The site considered here, on an anti-sigma factor antagonist from Streptomyces, posed a problem of mixed chemistry. A helix carrying tryptophan, proline and cysteine alongside several acidic residues lay next to a strand bearing both nonpolar and charged side chains. A binder had to cover the nonpolar surface without leaving nearby polar groups cut off from both water and a partner. A ranked series of nanobody (VHH) mutants was compared at this site, each against the best design up to that point, termed the working design.

Target sequence: MSTSRFMIESVGADRVLVLRGELDIEAGPWLACAAEDAVEQGWDRLVLDCRQVSFCDSSGLNTLLRLRAVTSRAGVPLVLADPPRSMRHVLRITETDRVLTLTDTLEEALGRRPEEASDSPEPGA

Starting nanobody sequence: EVQLVESGGGLVQPGGSLRLSCAASGRTFSIELMAWYRQAPGKGRELVAGMASGGSIAYADSVKGRFTISRDNAKNTLYLQMNSLRPEDTAVYYCAARLKDPDGGGYRRRSGRDYWGQGTLVTVSS

Predicted structure:
Amino acid sequence: MSTSRFMIESVGADRVLVLRGELDIEAGPWLACAAEDAVEQGWDRLVLDCRQVSFCDSSGLNTLLRLRAVTSRAGVPLVLADPPRSMRHVLRITETDRVLTLTDTLEEALGRRPEEASDSPEPGA
Amino acid sequence: EVQLVESGGGLVQPGGSLRLSCAASGRTFSIELMAWYRQAPGKGRELVAGMASGGSIAYADSVKGRFTISRDNAKNTLYLQMNSLRPEDTAVYYCAARLKDPDGGGYRRRSGRDYWGQGTLVTVSS
């Protein structure tokens, strides 16, 4: 059923791009699309939900850096939420974590409290 | 240069279905992404669903599970099957194509790389 590698959500004033699988050259058009839409439509932030990223290569990394340049010029913050350990490693060894904004959880990226009364796996993960 | 022709819009009752088509012609080998956008009255244009040339697909959360995007490569045609339609799906639906950046400049927005159809109206009303 879930054949999509990408899903686009709106949470309050934030645009969220959900990434699944490989952050590689195929992700580029989607990242560009999401960034340009966020800028044109006046979203407060572009958040990349990285929880289900399995792999990030140099093409994906370069795309993230270009995305940051576009969104920064337009005043739309870019936040990478909850990247898995392997992705954090790539960001660290390339020193890209110094220029990208990372958060430990999606909730932190969105500025929401963790769900105290509800333990929903997808929105609360 | 790419030309896009949409069809399939119309009036439908809530719960109904429509299938939109977007036929692309011209420099179709240069297309890196085709997508459906929609614009409701008084709102901005929003991405509904898209398909990259490599086959990856994205959906807006609001249509996930109800809309299905597909492609016929022989006809250079992108389809949007819209099921379980709701009044909030009422909008002009536009097909868009984004060309690869021939200068290798990356993902900066360039109006010369995006092509749009004329739009097809979908009205969901009882």
């Amino acid at each position: 059923m879930s054949t999509s590698r990408f899903m686009i959500e709106s949470v309050g004033a934030d645009r969220v791009l959900v990434l699944r699988g490989e952050l590689d050259i195929e992700a580029g058009p989607w990242l560009a699309c999401a960034a340009e839409d966020a800028v044109e439509q006046g979203w407060d932030r572009l958040v990349l939900d990285c929880r289900q990223v399995s792999f990030c290569d140099s093409s994906g990394l370069n795309t993230l850096l270009r995305l940051r340049a576009v969104t920064s010029r337009a005043g739309v913050p870019l936040v990478l939420a909850d990247p898995p350990r392997s992705m954090r490693h790539v960001l660290r060894i390339t020193e890209t974590d110094r220029v990208l904004t990372l958060t430990d959880t999606l909730e932190e990226a969105l500025g929401r409290r963790p769900e105290e009364a509800s333990d929903s796996p997808e929105p609360g993960a | 240069e790419v030309q896009l022709v949409e069809s399939g819009g119309g009036l439908v009752q809530p719960g109904g279905s429509l299938r939109l088509s977007c036929a692309a012609s011209g420099r179709t080998f240069s297309i890196e992404l085709m997508a459906w956008y929609r614009q409701a009255p008084g709102k901005g244009r929003e991405l509904v669903a898209g398909m990259a040339s490599g086959g990856s697909i994205a959906y807006a959360d609001s249509v996930k599970g109800r809309f299905t995007i597909s492609r016929d490569n022989a006809k250079n045609t992108l389809y949007l099957q819209m099921n379980s339609l709701r009044p909030e799906d009422t909008a002009v639906y536009y097909c868009a194509a984004r060309l690869k950046d021939p200068d290798g400049g990356g993902y900066r927005r360039r109006s010369g790389r995006d092509y749009w159809g004329q739009g097809t109206l979908v009205t969901v009303s009882s």

All structures and binding outcomes described here were computed by a predictive model, not measured. Residues are numbered sequentially along each chain, not by an antibody scheme. Every mutation was in one of the nanobody's binding loops, CDR1, CDR2 or CDR3.

## Mutant 1: Ala52→Pro and Arg109→Leu

Ala52 in CDR2 rested against target Trp30, whereas Arg109 in CDR3 had no consistent partner. Introducing proline and leucine together was predicted to be strongly deleterious, and the starting design was kept. No reliable binding pose emerged. Proline may have distorted the backbone beside the tryptophan, but the two mutations were not separated.

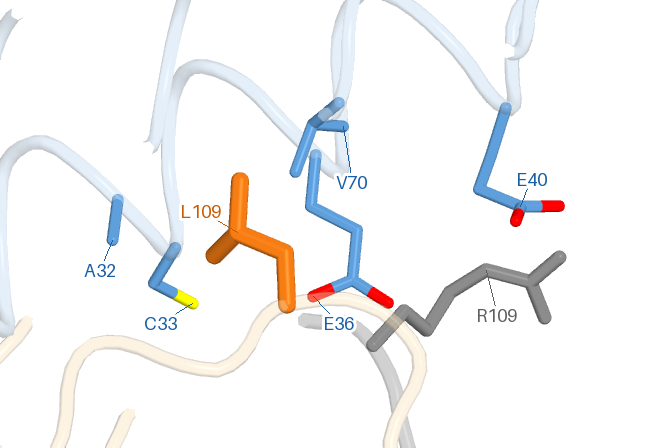
Arg109→Leu, with the old side chain in gray, the new one in orange, and target Ala32, Cys33, Glu36, Glu40 and Val70 in blue. These views use one predicted model apiece and draw its polar contacts as dashes; the text follows the consensus of the predictions, so the two can differ.

## Mutant 2: Ser56→Asp

Ser56 in CDR2 contacted target Phe6 and Glu26 and formed hydrogen bonds with Glu26 and Trp30. With aspartate in its place, predicted affinity decreased sharply. The mutant could not be placed with confidence and was set aside. In this design, where the position lay against target Glu26, repulsion between carboxylates was a plausible cause.

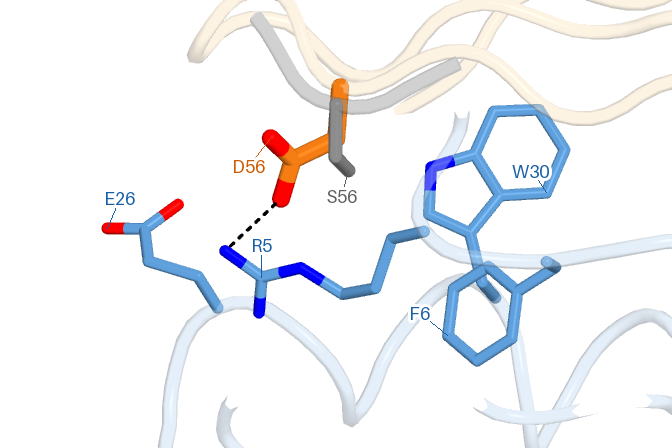
Ser56→Asp, shown with target Arg5, Phe6, Glu26 and Trp30.

## Mutant 3: Leu33→Val

Leu33 in CDR1, which lay against Pro29 and Trp30 of the target helix, was shortened to valine. The modelled interaction became weaker, so leucine stayed. The new contacts were uncertain, but valine, which branches closer to the backbone, probably lacked the reach to cover the two rings.

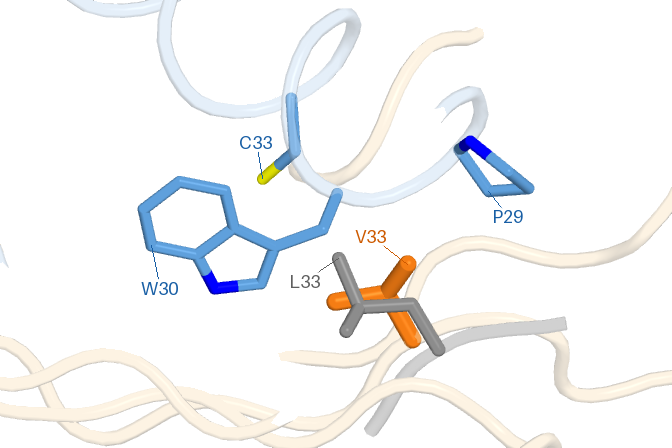
Leu33→Val, shown with target Pro29, Trp30 and Cys33.

## Mutant 4: Ala58→Lys

The methyl group of Ala58 in CDR2 touched target Phe6 and Trp30. Lysine was predicted to be highly deleterious and was not retained. No dependable complex was obtained. Burying a charged amine against this aromatic surface would probably have cost more in lost hydration than it returned in packing.

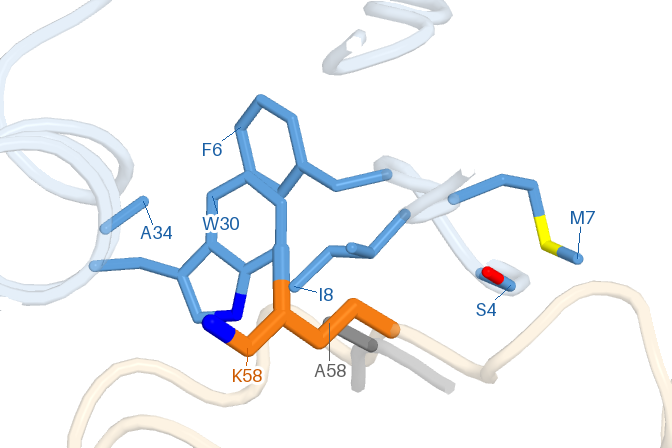
Ala58→Lys, shown with target residues including Phe6, Ile8 and Trp30.

## Mutant 5: Tyr59→Ala and Arg98→Tyr

Tyr59 in CDR2 contacted target Ser4 and shared a main-chain hydrogen bond with Ile8. Arg98 in CDR3 lay against target Cys33 and formed a salt bridge with Glu36. Predicted affinity decreased when both were replaced, and neither mutation was kept. The pose was unresolved. Tyrosine cannot supply the salt bridge, which offered one explanation, although the alanine may also have contributed.

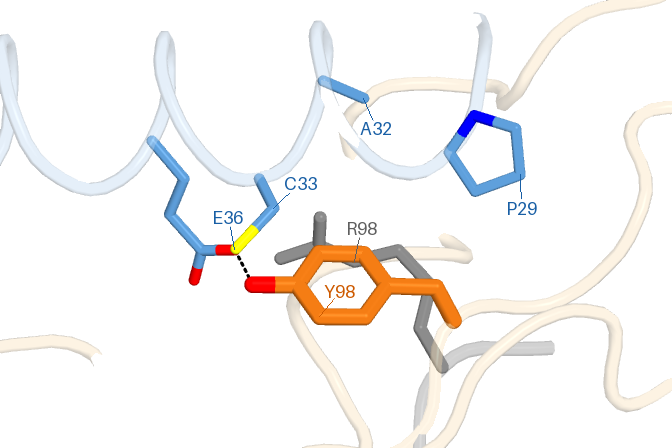
Arg98→Tyr, shown with target Pro29, Ala32, Cys33 and Glu36.

## Mutant 6: Glu32→Asp and Leu33→Pro

Of these adjacent CDR1 residues, Glu32 made no persistent contact, while Leu33 covered target Pro29 and Trp30. The modelled interaction became much weaker, leaving the working design unchanged. No convincing pose was found. Proline removes both leucine's reach and a backbone NH, making it the likelier cause, though its effect was not isolated.

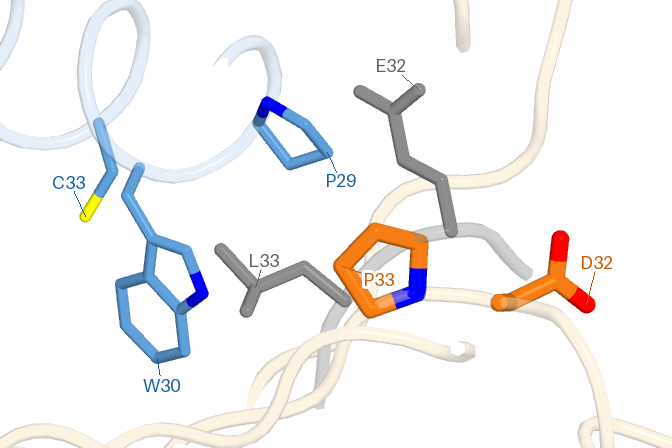
Glu32→Asp and Leu33→Pro, superposed on the earlier design's pose, with target Pro29, Trp30 and Cys33.

## Mutant 7: Ser56→Arg

Arginine replaced the serine that hydrogen-bonded to target Glu26 and Trp30. A large decrease in predicted affinity followed, and the mutant was dropped. Its binding geometry remained undefined. Although arginine might have paired with target Glu26, its bulk, or its charge near target Arg5, may have outweighed that attraction.

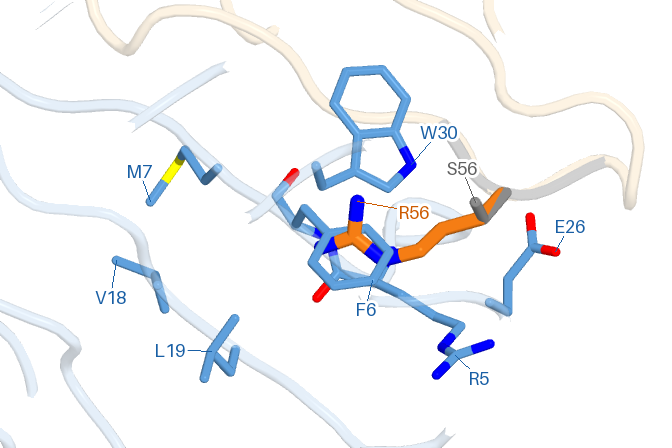
Ser56→Arg, superposed on the earlier design's pose, with target residues including Arg5, Phe6, Glu26 and Trp30.

## Mutant 8: Ala58→Ile and Tyr59→Val

Two β-branched residues were introduced into CDR2, where Ala58 had touched target Phe6 and Trp30, and Tyr59 had met target Ser4 and the Ile8 backbone. The pair was predicted to be beneficial, and this mutant became the working design.

Ile58 reached target Ile8 as well as both aromatic residues, and Val59 formed main-chain hydrogen bonds with target Phe6 and Ile8. In the framework, Tyr37 lost its contacts with target Asp37, and Leu47 no longer touched target Ile8. Fuller nonpolar packing and the preference of β-branched residues for an extended backbone could each have helped.

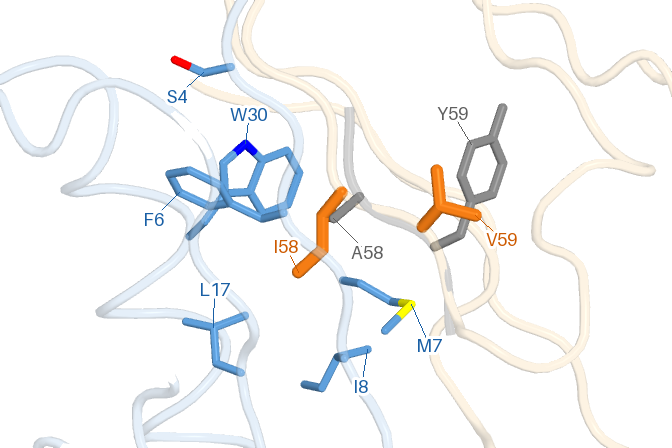
Ala58→Ile and Tyr59→Val, shown with target residues including Ser4, Phe6, Ile8 and Trp30.

## Mutant 9: Ala52→Val and Arg98→Tyr

In the working design, Ala52 still touched target Trp30, and Arg98 paired with target Glu36. Mutating both greatly weakened the modelled interaction, so neither change was carried forward. Contacts could not be assigned reliably. Crowding by valine, loss of the salt bridge, or both may have been responsible.

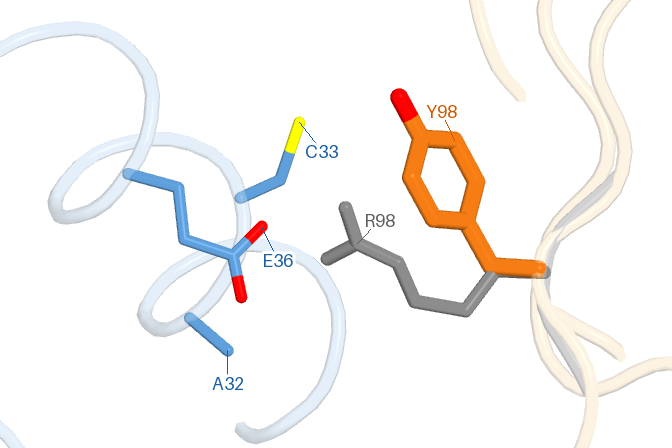
Arg98→Tyr, superposed on the earlier design's pose, with target Ala32, Cys33 and Glu36.

## Mutant 10: Ser56→Asp and Ile58→Leu

Ser56 now hydrogen-bonded to target Trp30 and the Glu26 backbone, while Ile58 lay against target Phe6, Ile8 and Trp30. Predicted affinity increased greatly, and both mutations entered the working design.

Asp56 formed a salt bridge with target Arg5, contacted Phe6 and kept a backbone hydrogen bond to Trp30, but no longer engaged Glu26. Leu58 covered target Phe6 and Trp30. The intervening Ile57 gained contact with target Ser4 and a main-chain hydrogen bond with Arg5. Elsewhere in the nanobody, Tyr107 reached target Ala32, and Ala52 lost its packing against target Trp30.

Aspartate alone had been predicted to be deleterious in mutant 2, so its effect appeared to depend on its neighbours. Leu58 and Val59 may have positioned the loop so that the carboxylate met target Arg5 instead of Glu26, although leucine's own share of the gain was unknown.

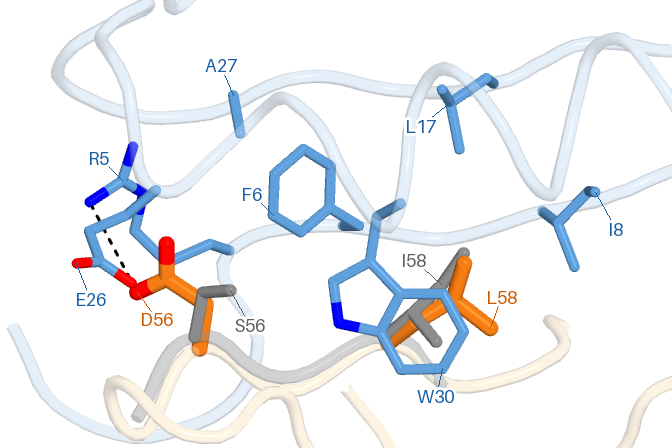
Ser56→Asp and Ile58→Leu, shown with target residues including Arg5, Phe6, Ile8, Glu26 and Trp30.

## Mutant 11: Asp56→Gln and Arg110→Tyr

Both original residues formed salt bridges, Asp56 with target Arg5, and Arg110 in CDR3 with target Glu36 and Glu40. Their uncharged replacements were predicted to be strongly deleterious and were discarded. The complex was poorly defined. Loss of charge pairing was a likely reason, but could not be traced to one position.

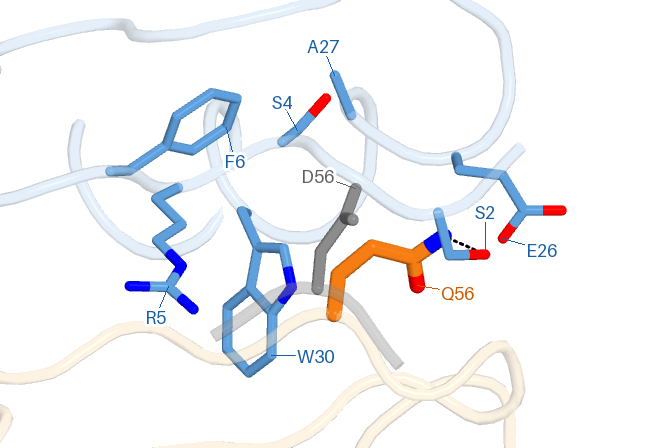
Asp56→Gln, shown with target residues including Arg5, Phe6, Glu26 and Trp30.

## Mutant 12: Gly106→Asp

Gly106 in CDR3 made only glancing contact with target Arg66. Aspartate made the modelled interaction far weaker, and glycine was retained. With no trustworthy pose, the contacts did not explain the result. The loop may have needed a backbone conformation or tight clearance that glycine allows.

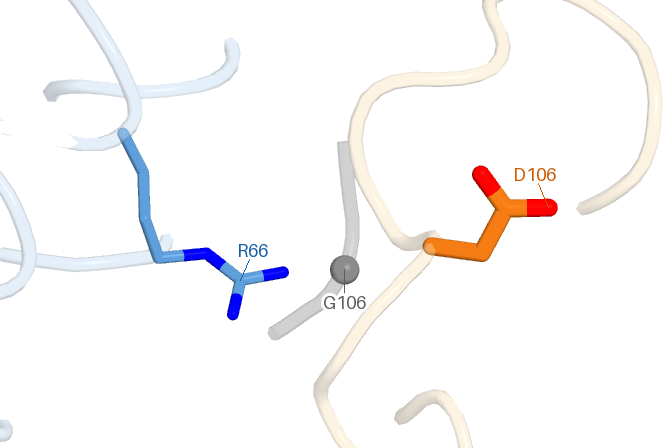
Gly106→Asp, superposed on the earlier design's pose, with target Arg66.

## Mutant 13: Asp56→Trp and Tyr107→Met

Asp56 engaged target Arg5, Phe6 and Trp30, and Tyr107 in CDR3 spread across target Ala32, Glu36, Arg66 and Val70. Predicted affinity fell steeply in the double mutant, which was not pursued. Its placement was uncertain. Tryptophan would add bulk while removing the salt bridge, and methionine would lack the tyrosine's broad, flat surface; either could have mattered.

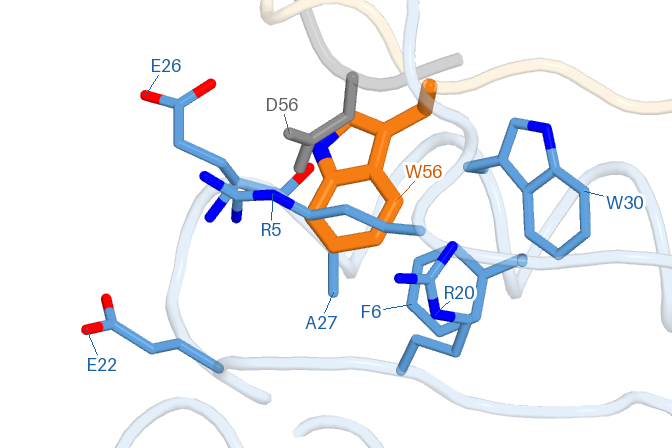
Asp56→Trp, shown with target residues including Arg5, Phe6, Glu26 and Trp30.

## Mutant 14: Ala52→Tyr and Val59→Lys

Ala52 only grazed target Trp30, while Val59 contacted target Ser4 and Met7 and paired with the backbone of Phe6 and Ile8. The combination was predicted to be severely deleterious, and the working design stood. No credible pose resulted. Tyrosine may have been too large for its position, or lysine may have disturbed the strand pairing.

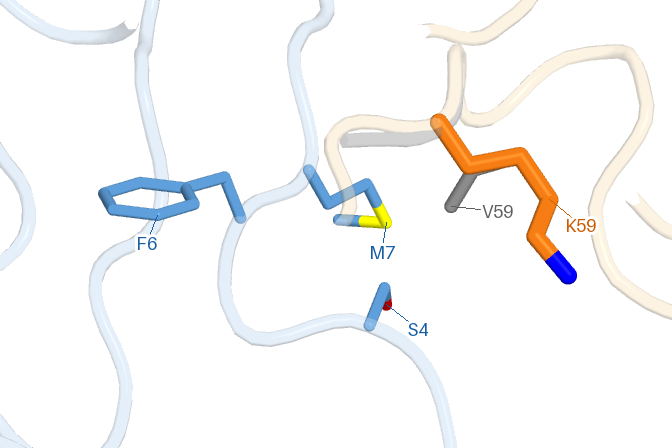
Val59→Lys, superposed on the earlier design's pose, with target Ser4, Phe6 and Met7.

## Mutant 15: Arg113→Phe

Arg113 in CDR3, in marginal contact with target Glu36, was replaced with phenylalanine. The modelled interaction became stronger, and the mutation joined the working design.

Phe113 settled against target Cys33, as did nanobody Leu33. Nanobody Tyr37 and Ser111 gained hydrogen bonds to target Asp37, while Tyr107 lost contact with target Ala32 and Arg110 lost its salt bridge to target Glu40. Exchanging a little-used charge for a ring that covered the cysteine probably improved the fit against the helix.

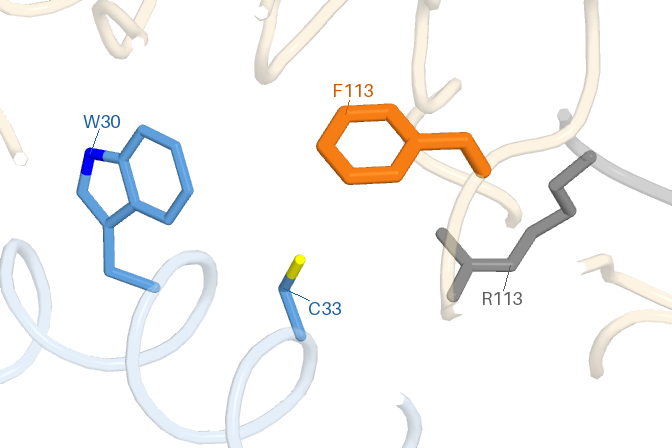
Arg113→Phe, with the previous nanobody superposed on the new pose, alongside target Trp30 and Cys33.

## Mutant 16: Val59→Gly and Ser111→Asn

Val59 touched target Ser4 in addition to its backbone pairing, and Ser111 in CDR3 hydrogen-bonded to target Asp37 and Glu40. Together the mutations were predicted to be roughly neutral, so valine and serine were kept.

Gly59 lost the contact with target Ser4 but preserved the main-chain bonds to Phe6 and Ile8, and nanobody Ala60 gained contact with target Ile8. Asn111 still bonded to target Asp37 and kept the backbone hydrogen bond with Glu40, though not the side-chain one. Survival of most of the hydrogen bonding may explain the tolerance, although opposing effects could also have cancelled.

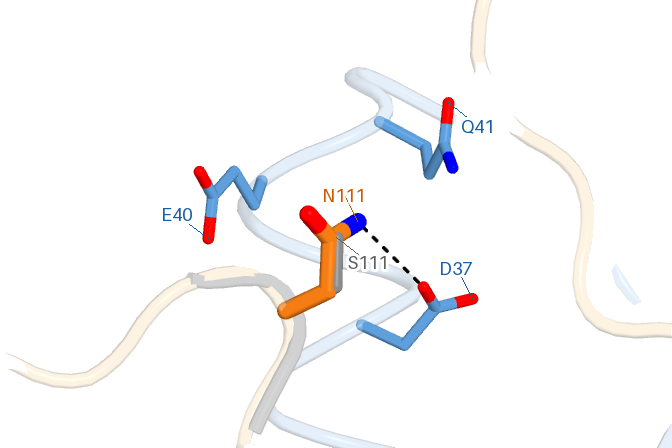
Ser111→Asn, shown with target Asp37, Glu40 and Gln41.

## Mutant 17: Ala52→Leu

Ala52, at the fringe of target Trp30, was enlarged to leucine. Predicted affinity decreased sharply, and alanine remained. No well-defined complex was obtained. The likeliest reading was a lack of room, consistent with the double mutants that carried proline, valine or tyrosine here.

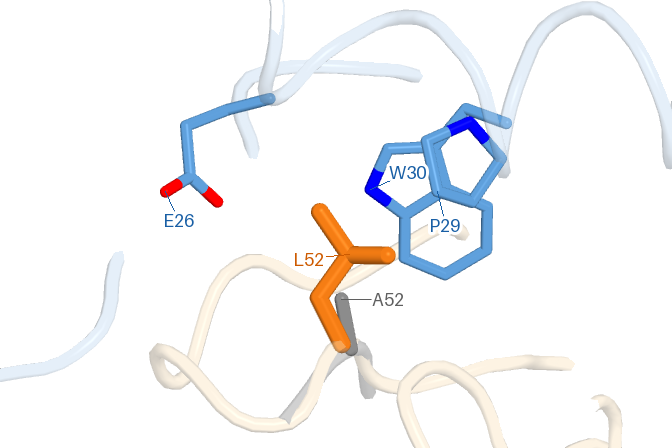
Ala52→Leu, shown with target Glu26, Pro29 and Trp30.

## The final design and the preferences of the site

Mutant 15 ranked best overall, with a confidently modelled interface and much higher predicted affinity than the starting nanobody. It carried Ser56→Asp, Ala58→Leu, Tyr59→Val and Arg113→Phe.

Final nanobody sequence: EVQLVESGGGLVQPGGSLRLSCAASGRTFSIELMAWYRQAPGKGRELVAGMASGGDILVADSVKGRFTISRDNAKNTLYLQMNSLRPEDTAVYYCAARLKDPDGGGYRRRSGFDYWGQGTLVTVSS

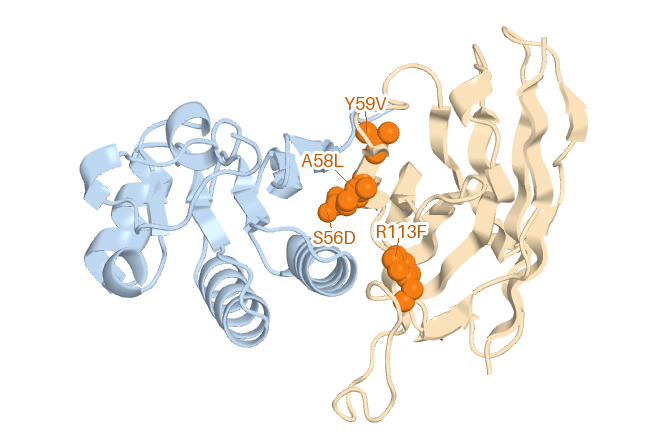
The final complex, with the target in pale blue, the nanobody in pale orange, and side chains that differ from the start as orange spheres.

Along the target strand, the predictions favored an extended CDR2, with nanobody Ile57, Val59 and framework Asp61 pairing with the backbone of target Arg5, Phe6 and Ile8. Position 59 appeared to contribute mainly through its backbone. The favored designs placed a branched aliphatic residue at 58, against target Phe6, Ile8 and Trp30. Aspartate at 56, paired with target Arg5, was favored alongside Leu58 but not in the starting loop.

Along the helix, the predictions favored nonpolar cover from Leu33 over target Pro29, Trp30 and Cys33, and from Phe113 over the same cysteine. Polar contacts bordered this patch: nanobody Arg98 paired with target Glu36, Tyr37 and Ser111 bonded to target Asp37, Ser111 also reached target Glu40, and Arg45 made a backbone hydrogen bond with target Gln41.

The predictions disfavored enlarging nanobody Ala52, shortening Leu33, placing a positive charge at 56 or 58, and replacing Gly106 with aspartate. Mutants that removed the salt bridges of Asp56, Arg98 or Arg110 also ranked lower, though each carried a second mutation. Sparse contact was a poor guide to free space: the predictions favored an aromatic ring at 113, but the original small residues at 52 and 106.